# Editing a minibinder against TagO

The target was the bacterial type VI secretion system-associated protein TagO.

Target sequence: MAKSGIIALAAAALLGSNTIGAAQDETRAALGRCAAIAADADRLKCFDQLARPVPPASGSAPIWEVQTEISPVDDSRIVNVTQKPVEPWGEQRVALTIRCFEGQTSLSVSRDSLLAVGRTAKVIVRIDRQPATEGQWTIATTSQEAILPENAIGFLRALPSTGRLFIRVEGVRNLRFEGTFRLEGVNEIRRTVGEACRWPPPSASRPPAGR

Starting binder: MLSEEDLKDIDALIEALVRFFNQHYKGGFKGKLPPEDEEFIRKMVREFLGDDEYSEKIYKYVKKEVVKRLKELQ

All structures and changes in binding described here were computed, not measured.

## Leu49Gly

Leu49Gly versus the starting design, our first incumbent, in predicted binding: advantage to the incumbent.

Leu49, in the binder's second helix, had made a backbone hydrogen bond to the target's Asn174. The variant could not be placed on the target with confidence. Glycine can still form backbone hydrogen bonds, so the cost may have come from its flexibility, which tends to loosen a helix, or from the missing side chain.

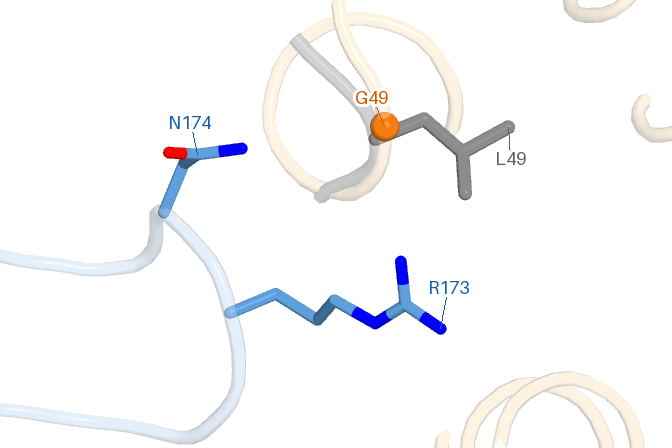
Leu49Gly beside the target's Arg173 and Asn174, with the old side chain in gray, the new in orange and target residues in blue. These views use one predicted model apiece and draw its polar contacts as dashes; only those that persist from model to model count as bonds in the text.

## Gln23Val

With Gln23Val in place, the target was predicted to be engaged better than by the incumbent.

Glutamine and valine both packed against the target's Thr142 from the binder's first helix. With the partner unchanged, the contacts alone did not explain the gain, though a compact, nonpolar valine may suit threonine's methyl group better than a flexible amide does. This variant became the incumbent.

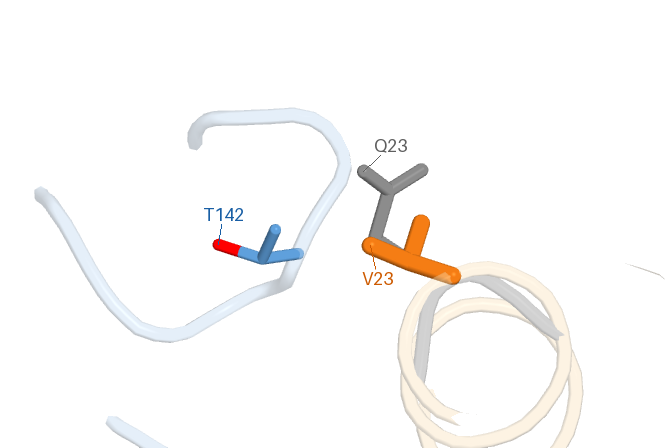
Gln23Val next to the target's Thr142.

## Asp6Glu, Leu13Lys, Phe20Leu and Leu49Met

Together, these edits were expected to lower affinity for the target sharply.

In the incumbent, Asp6 formed a salt bridge with the target's Arg173, which Leu49 only grazed. Leu13 packed on the target's Val117, and Phe20 on its Leu114 and Gln144. The variant had no reliable bound arrangement. Putting charged lysine against a nonpolar valine was a plausible liability, but simultaneous edits cannot be judged separately. The incumbent stayed.

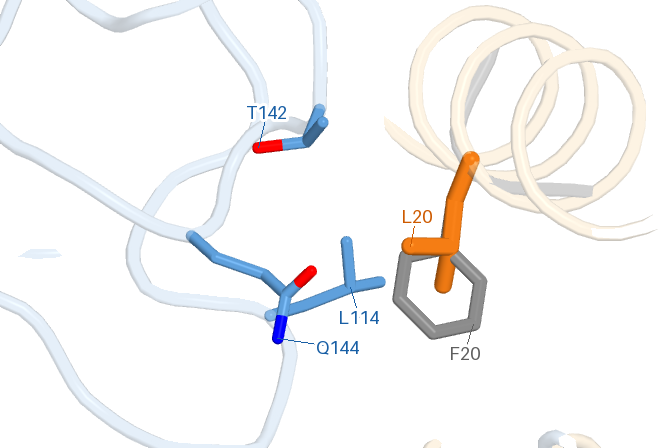
Phe20Leu with the target's Leu114, Thr142 and Gln144.

## Asp6Asn, Leu13Phe, Arg19Ser and Glu36Phe

This combination probably impaired binding severely.

The edits removed the charges that had paired Asp6 with the target's Arg173 and Glu36 with its Arg43, although Glu36 had also lain near the target's like-charged Asp40. Arg19 had hydrogen-bonded to the target's Ser143 and Val117 backbone, a long reach for serine, while sitting close to the target's positive Arg119. Phenylalanine also added bulk where Leu13 had met Val117. No dependable placement emerged to tell these effects apart, and the edits were dropped.

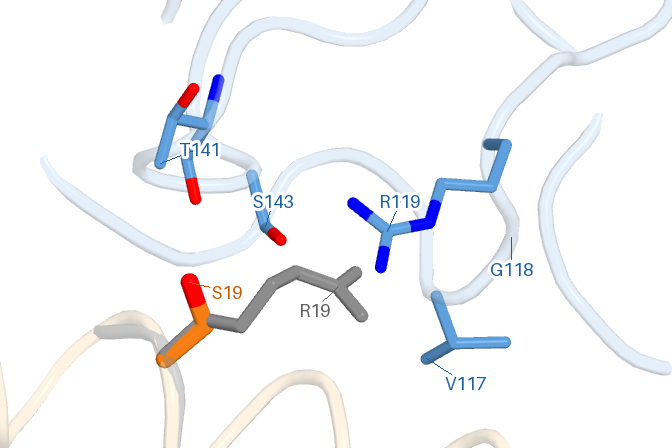
Arg19Ser near the target's Val117, Arg119, Thr141 and Ser143.

## Leu13Phe, Phe20Met, Glu36Asp and Glu47His

Computationally, the binder carrying these edits bound very unfavorably compared with the incumbent.

Glu47, in the second helix, had formed a salt bridge with the target's Arg111, which a mostly neutral histidine would be unlikely to keep. The other edits shortened the acid facing the target's Arg43 and reshaped the side chains packed on its Val117, Leu114 and Gln144. The variant's position on the target was uncertain, leaving the cause open. The incumbent was retained.

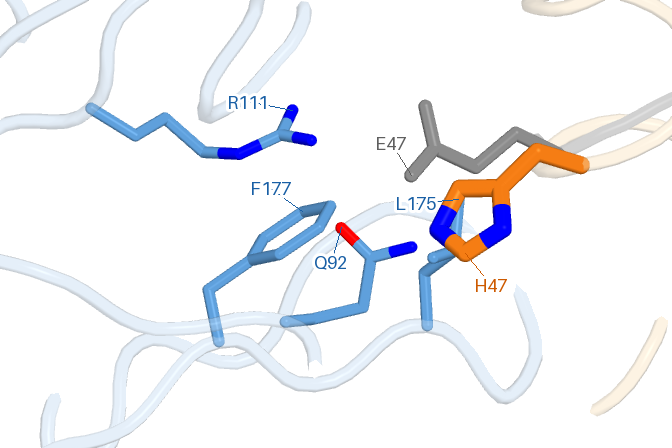
Glu47His among the target's Gln92, Arg111, Leu175 and Phe177.

## Phe20Gly, Val23Asn, Phe40Val and Glu47Trp

These edits greatly weakened predicted affinity for the target.

Glycine stripped away the ring that had rested on the target's Leu114 and Gln144, asparagine made the partner of its Thr142 polar, and tryptophan could not offer its Arg111 a negative charge. The binder's Phe40 had only brushed the target's Ser113 and Leu114. Losses of packing and charge pairing may have added up, but no trustworthy complex was available to check. Nothing was carried forward.

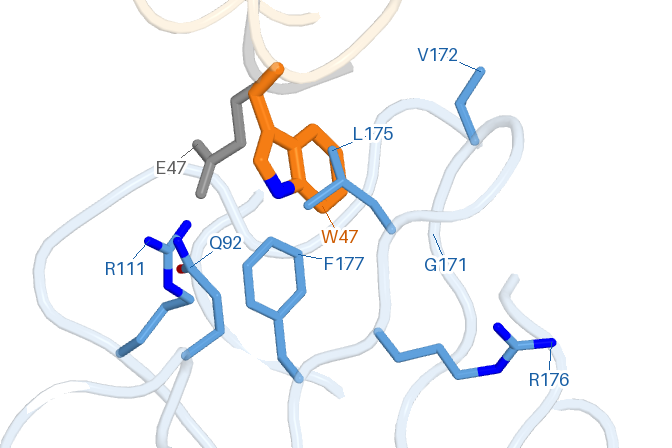
Glu47Trp near the target's Arg111, Val172, Leu175 and Phe177.

## Phe20Leu

Phe20Leu versus the incumbent in predicted binding: roughly a tie.

Phenylalanine had packed on the target's Leu114 and Gln144. Leucine kept Gln144 and traded Leu114 for Thr142, suggesting that this site could accept a sizable nonpolar side chain without an aromatic ring. It also suggested that Phe20Leu alone did not account for the earlier setback that included it. The incumbent kept Phe20.

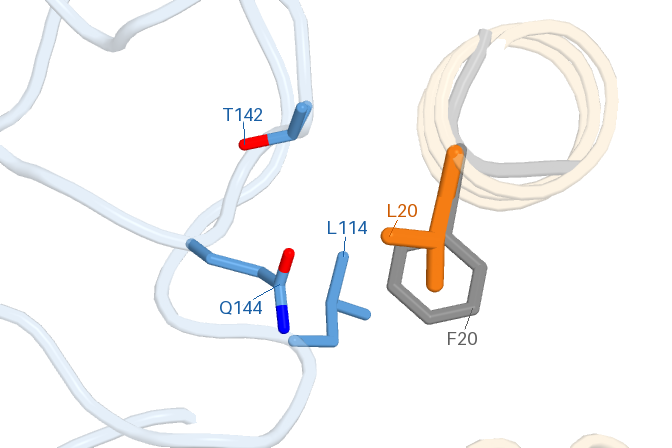
Phe20Leu against the target's Leu114, Thr142 and Gln144.

## Asp9Glu, Ala12Val, Met44Trp and Phe48Trp

With these edits in place, the target was predicted to be engaged far worse than by the incumbent.

Asp9 had packed on the target's Val172 and formed a salt bridge with its Arg173. Ala12, Met44 and Phe48 had covered a nonpolar patch made of the target's Val117, Leu114, Val172 and Leu175. Every replacement was larger, and rigid tryptophans on neighboring helical turns may have crowded the patch. That remained a guess, since the variant's binding mode was unresolved. The incumbent stood.

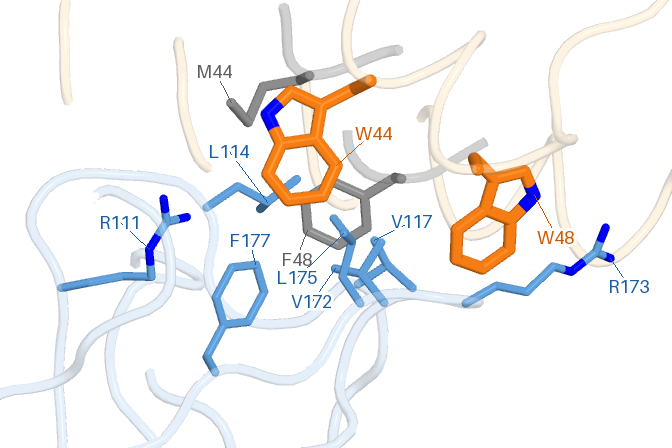
Phe48Trp and Met44Trp near the target's Leu114, Val117, Val172 and Leu175.

## Ala12Leu, Met44Gln, Phe48Met and Leu49Phe

This set of edits was expected to raise affinity for the target greatly.

Leu12 packed on the target's Val117, as alanine had, but with more nonpolar surface to offer. Gln44 preserved methionine's packing on the target's Leu114 and added a hydrogen bond to that residue's backbone. Met48 kept phenylalanine's contacts with the target's Val172 and Leu175, also reached Val117 and Arg173, and made backbone hydrogen bonds with Asn174. Phe49 lay against the target's Arg173, which leucine had scarcely touched.

Flexible methionine may have fitted the patch more closely than a ring, and aromatic faces often pair well with arginine. No edit was tested alone, so the credit belonged to the set. All four were carried into the new incumbent.

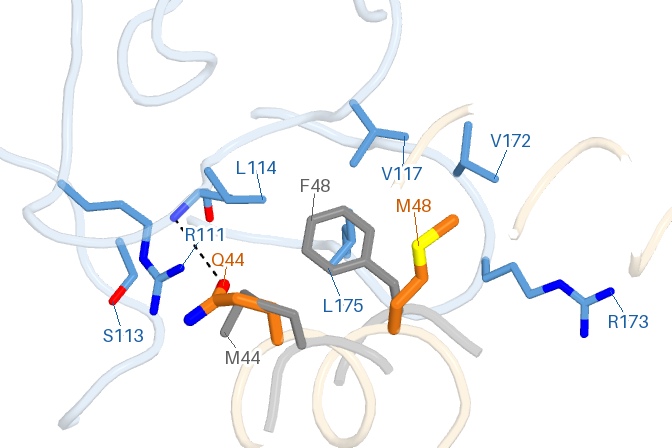
Phe48Met and Met44Gln with the target's Leu114, Val117, Val172, Arg173 and Leu175.

## Asp6Tyr, Leu17Trp, Phe20His and Lys43Tyr

These edits probably impaired binding heavily.

The tyrosines removed the charges behind the salt bridges from Asp6 to the target's Arg173 and from Lys43 to its Glu91. Leu17 and Phe20 had both packed on the target's Leu114, which might tolerate neither tryptophan's bulk nor histidine's polarity. The variant found no convincing placement, and the incumbent was unchanged.

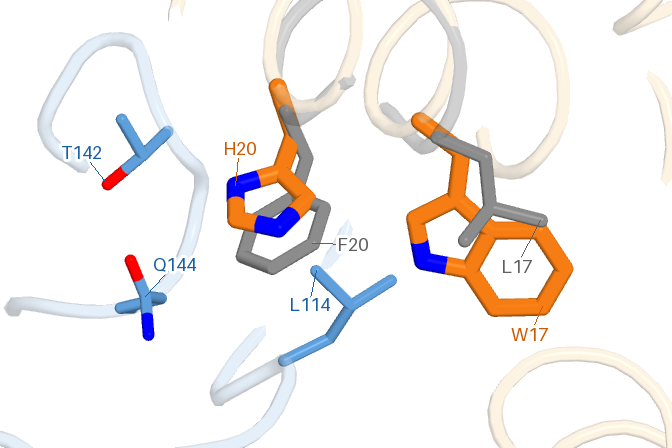
Phe20His and Leu17Trp beside the target's Leu114, Thr142 and Gln144.

## Asp9Arg, Ala16Glu, Phe20Leu and Phe49Leu

Computationally, the binder carrying these edits bound much less favorably than the incumbent.

Asp9Arg put a positive charge where an acid had paired with the target's Arg173, and Phe49Leu removed the ring from that same arginine. Ala16Glu introduced a charge where a methyl group had met the target's Val117. Phe20Leu had been tolerated alone, albeit in an earlier incumbent, so the other edits were likelier causes. Without a credible modelled complex, none could be singled out. The set was discarded.

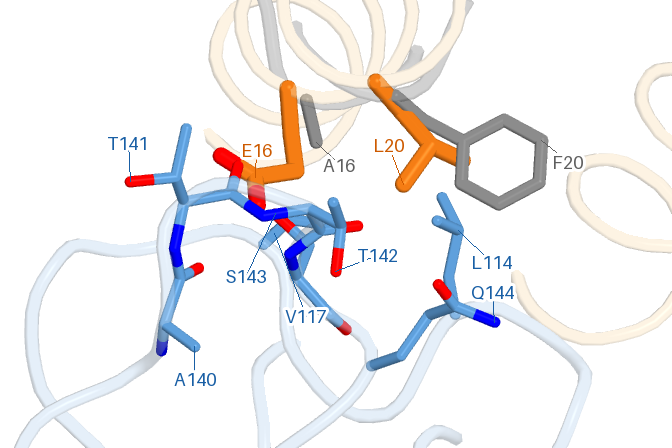
Ala16Glu and Phe20Leu near the target's Leu114, Val117, Thr142 and Gln144.

## Val18Thr

Val18Thr left predicted affinity for the target about as it was.

Neither valine nor threonine at this first-helix position made a lasting contact with the target. A swap between similar shapes, away from the contact surface, presumably had little to disturb. Val18 was kept.

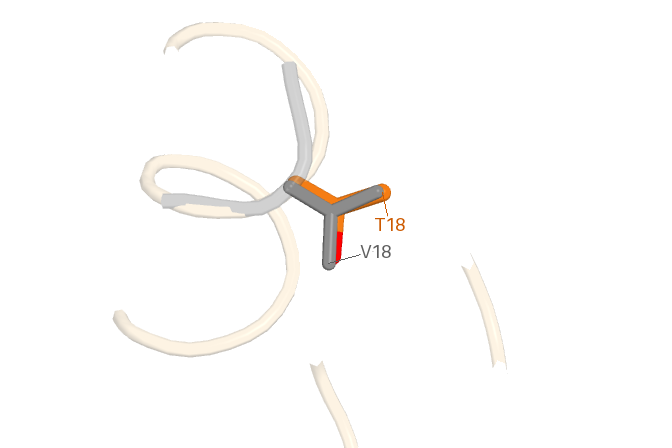
Val18Thr, with no target residue near enough to be drawn.

## Lys43Thr, Gln44Ala, Glu47Arg and Gly50Tyr

These edits versus the incumbent in predicted binding: a large advantage to the incumbent.

Lys43 had paired with the target's Glu91, Gln44 had hydrogen-bonded to its Leu114 backbone, and Glu47 had paired with its Arg111. None of the replacements offered the same chemistry, and arginine risked repelling Arg111. Tyrosine also added bulk at the binder's loop residue Gly50, which had lightly touched the target's Asn174. The variant could not be positioned reliably, so these remained possible causes. The incumbent held.

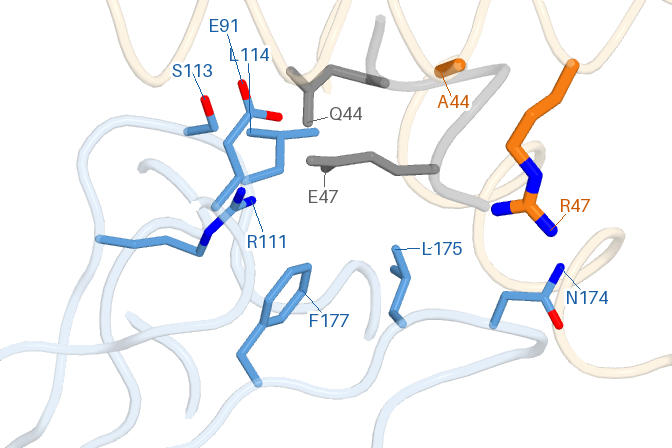
Glu47Arg and Gln44Ala near the target's Glu91, Arg111 and Leu114.

## Glu5Trp, Asp6Gln, Val23Ser and Phe49His

With these edits in place, the target was predicted to be engaged much more poorly than by the incumbent.

The target's Arg173 had a glancing contact with Glu5, a salt bridge with Asp6 and packing with Phe49. Altering all of these may have dismantled its surroundings, while serine offered the target's Thr142 less nonpolar surface than valine had. The modelled complex was too uncertain to apportion the loss, and the edits were not kept.

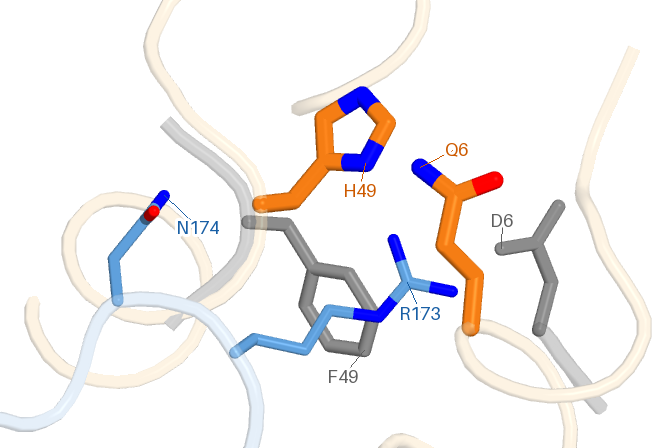
Phe49His and Asp6Gln beside the target's Arg173 and Asn174.

## Glu47Gln

Glu47Gln was expected to lower affinity for the target substantially.

Glu47 had formed a salt bridge with the target's Arg111 despite lying near its negative Glu91. Glutamine, similar in size but neutral, lost the bridge and only skimmed the target's Asn174, Leu175 and Phe177. The binder's neighboring Met48 also lost its packing on Val117 and its backbone hydrogen bonds with Asn174.

This isolated edit suggested that the salt bridge outweighed the nearby repulsion and helped seat the second helix. The poor predictions for variants containing histidine, tryptophan or arginine here were consistent with that reading. Glu47 stayed.

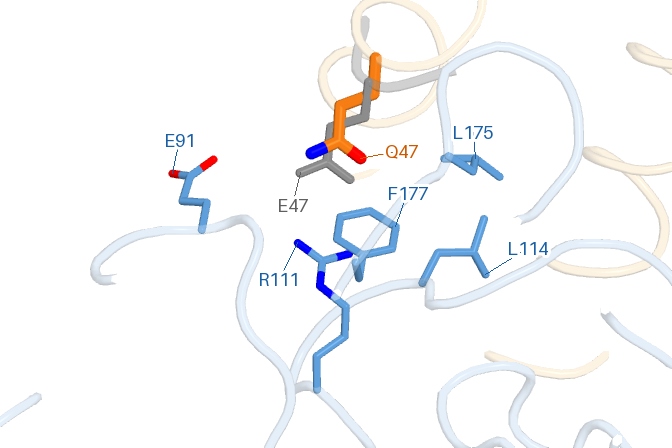
Glu47Gln among the target's Glu91, Arg111, Leu114, Leu175 and Phe177.

## The best design

The best design combined Gln23Val with Ala12Leu, Met44Gln, Phe48Met and Leu49Phe. It was predicted to bind far better than the starting binder, and its interface was modelled with confidence.

Final binder: MLSEEDLKDIDLLIEALVRFFNVHYKGGFKGKLPPEDEEFIRKQVREMFGDDEYSEKIYKYVKKEVVKRLKELQ

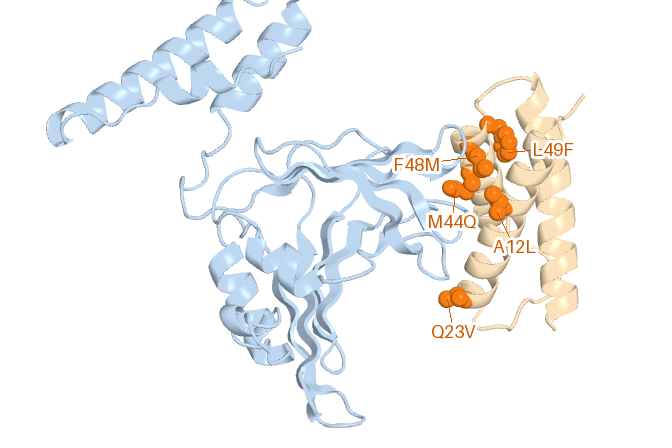
The final complex, with the target in pale blue, the binder in pale orange and side chains that differ from the start as orange spheres.

## What TagO wants from a binder

The predictions favored nonpolar cover for the target's Leu114, Val117, Val172 and Leu175, supplied by the binder's Leu12, Leu13, Ala16, Leu17, Phe20, Phe40 and Met48. Position 20 accepted phenylalanine or leucine, and valine was preferred to glutamine at 23, against the target's Thr142. The best design also had polar side chains reaching the target's backbone, from Gln44 to Leu114 and from Arg19 to Thr141.

Around this patch, the predictions favored complementary charges. The clearest case was the binder's Glu47 opposite the target's Arg111. Asp6 and Asp9 facing the target's Arg173, with Phe49 packed alongside, and Lys43 facing its Glu91 had support only from contacts and combined edits.

The predictions argued directly against neutralizing position 47 or putting glycine at 49. More tentatively, because the edits came in groups, they disfavored removing or reversing the other paired charges, placing charges against the target's Val117, and crowding the nonpolar patch with tryptophan.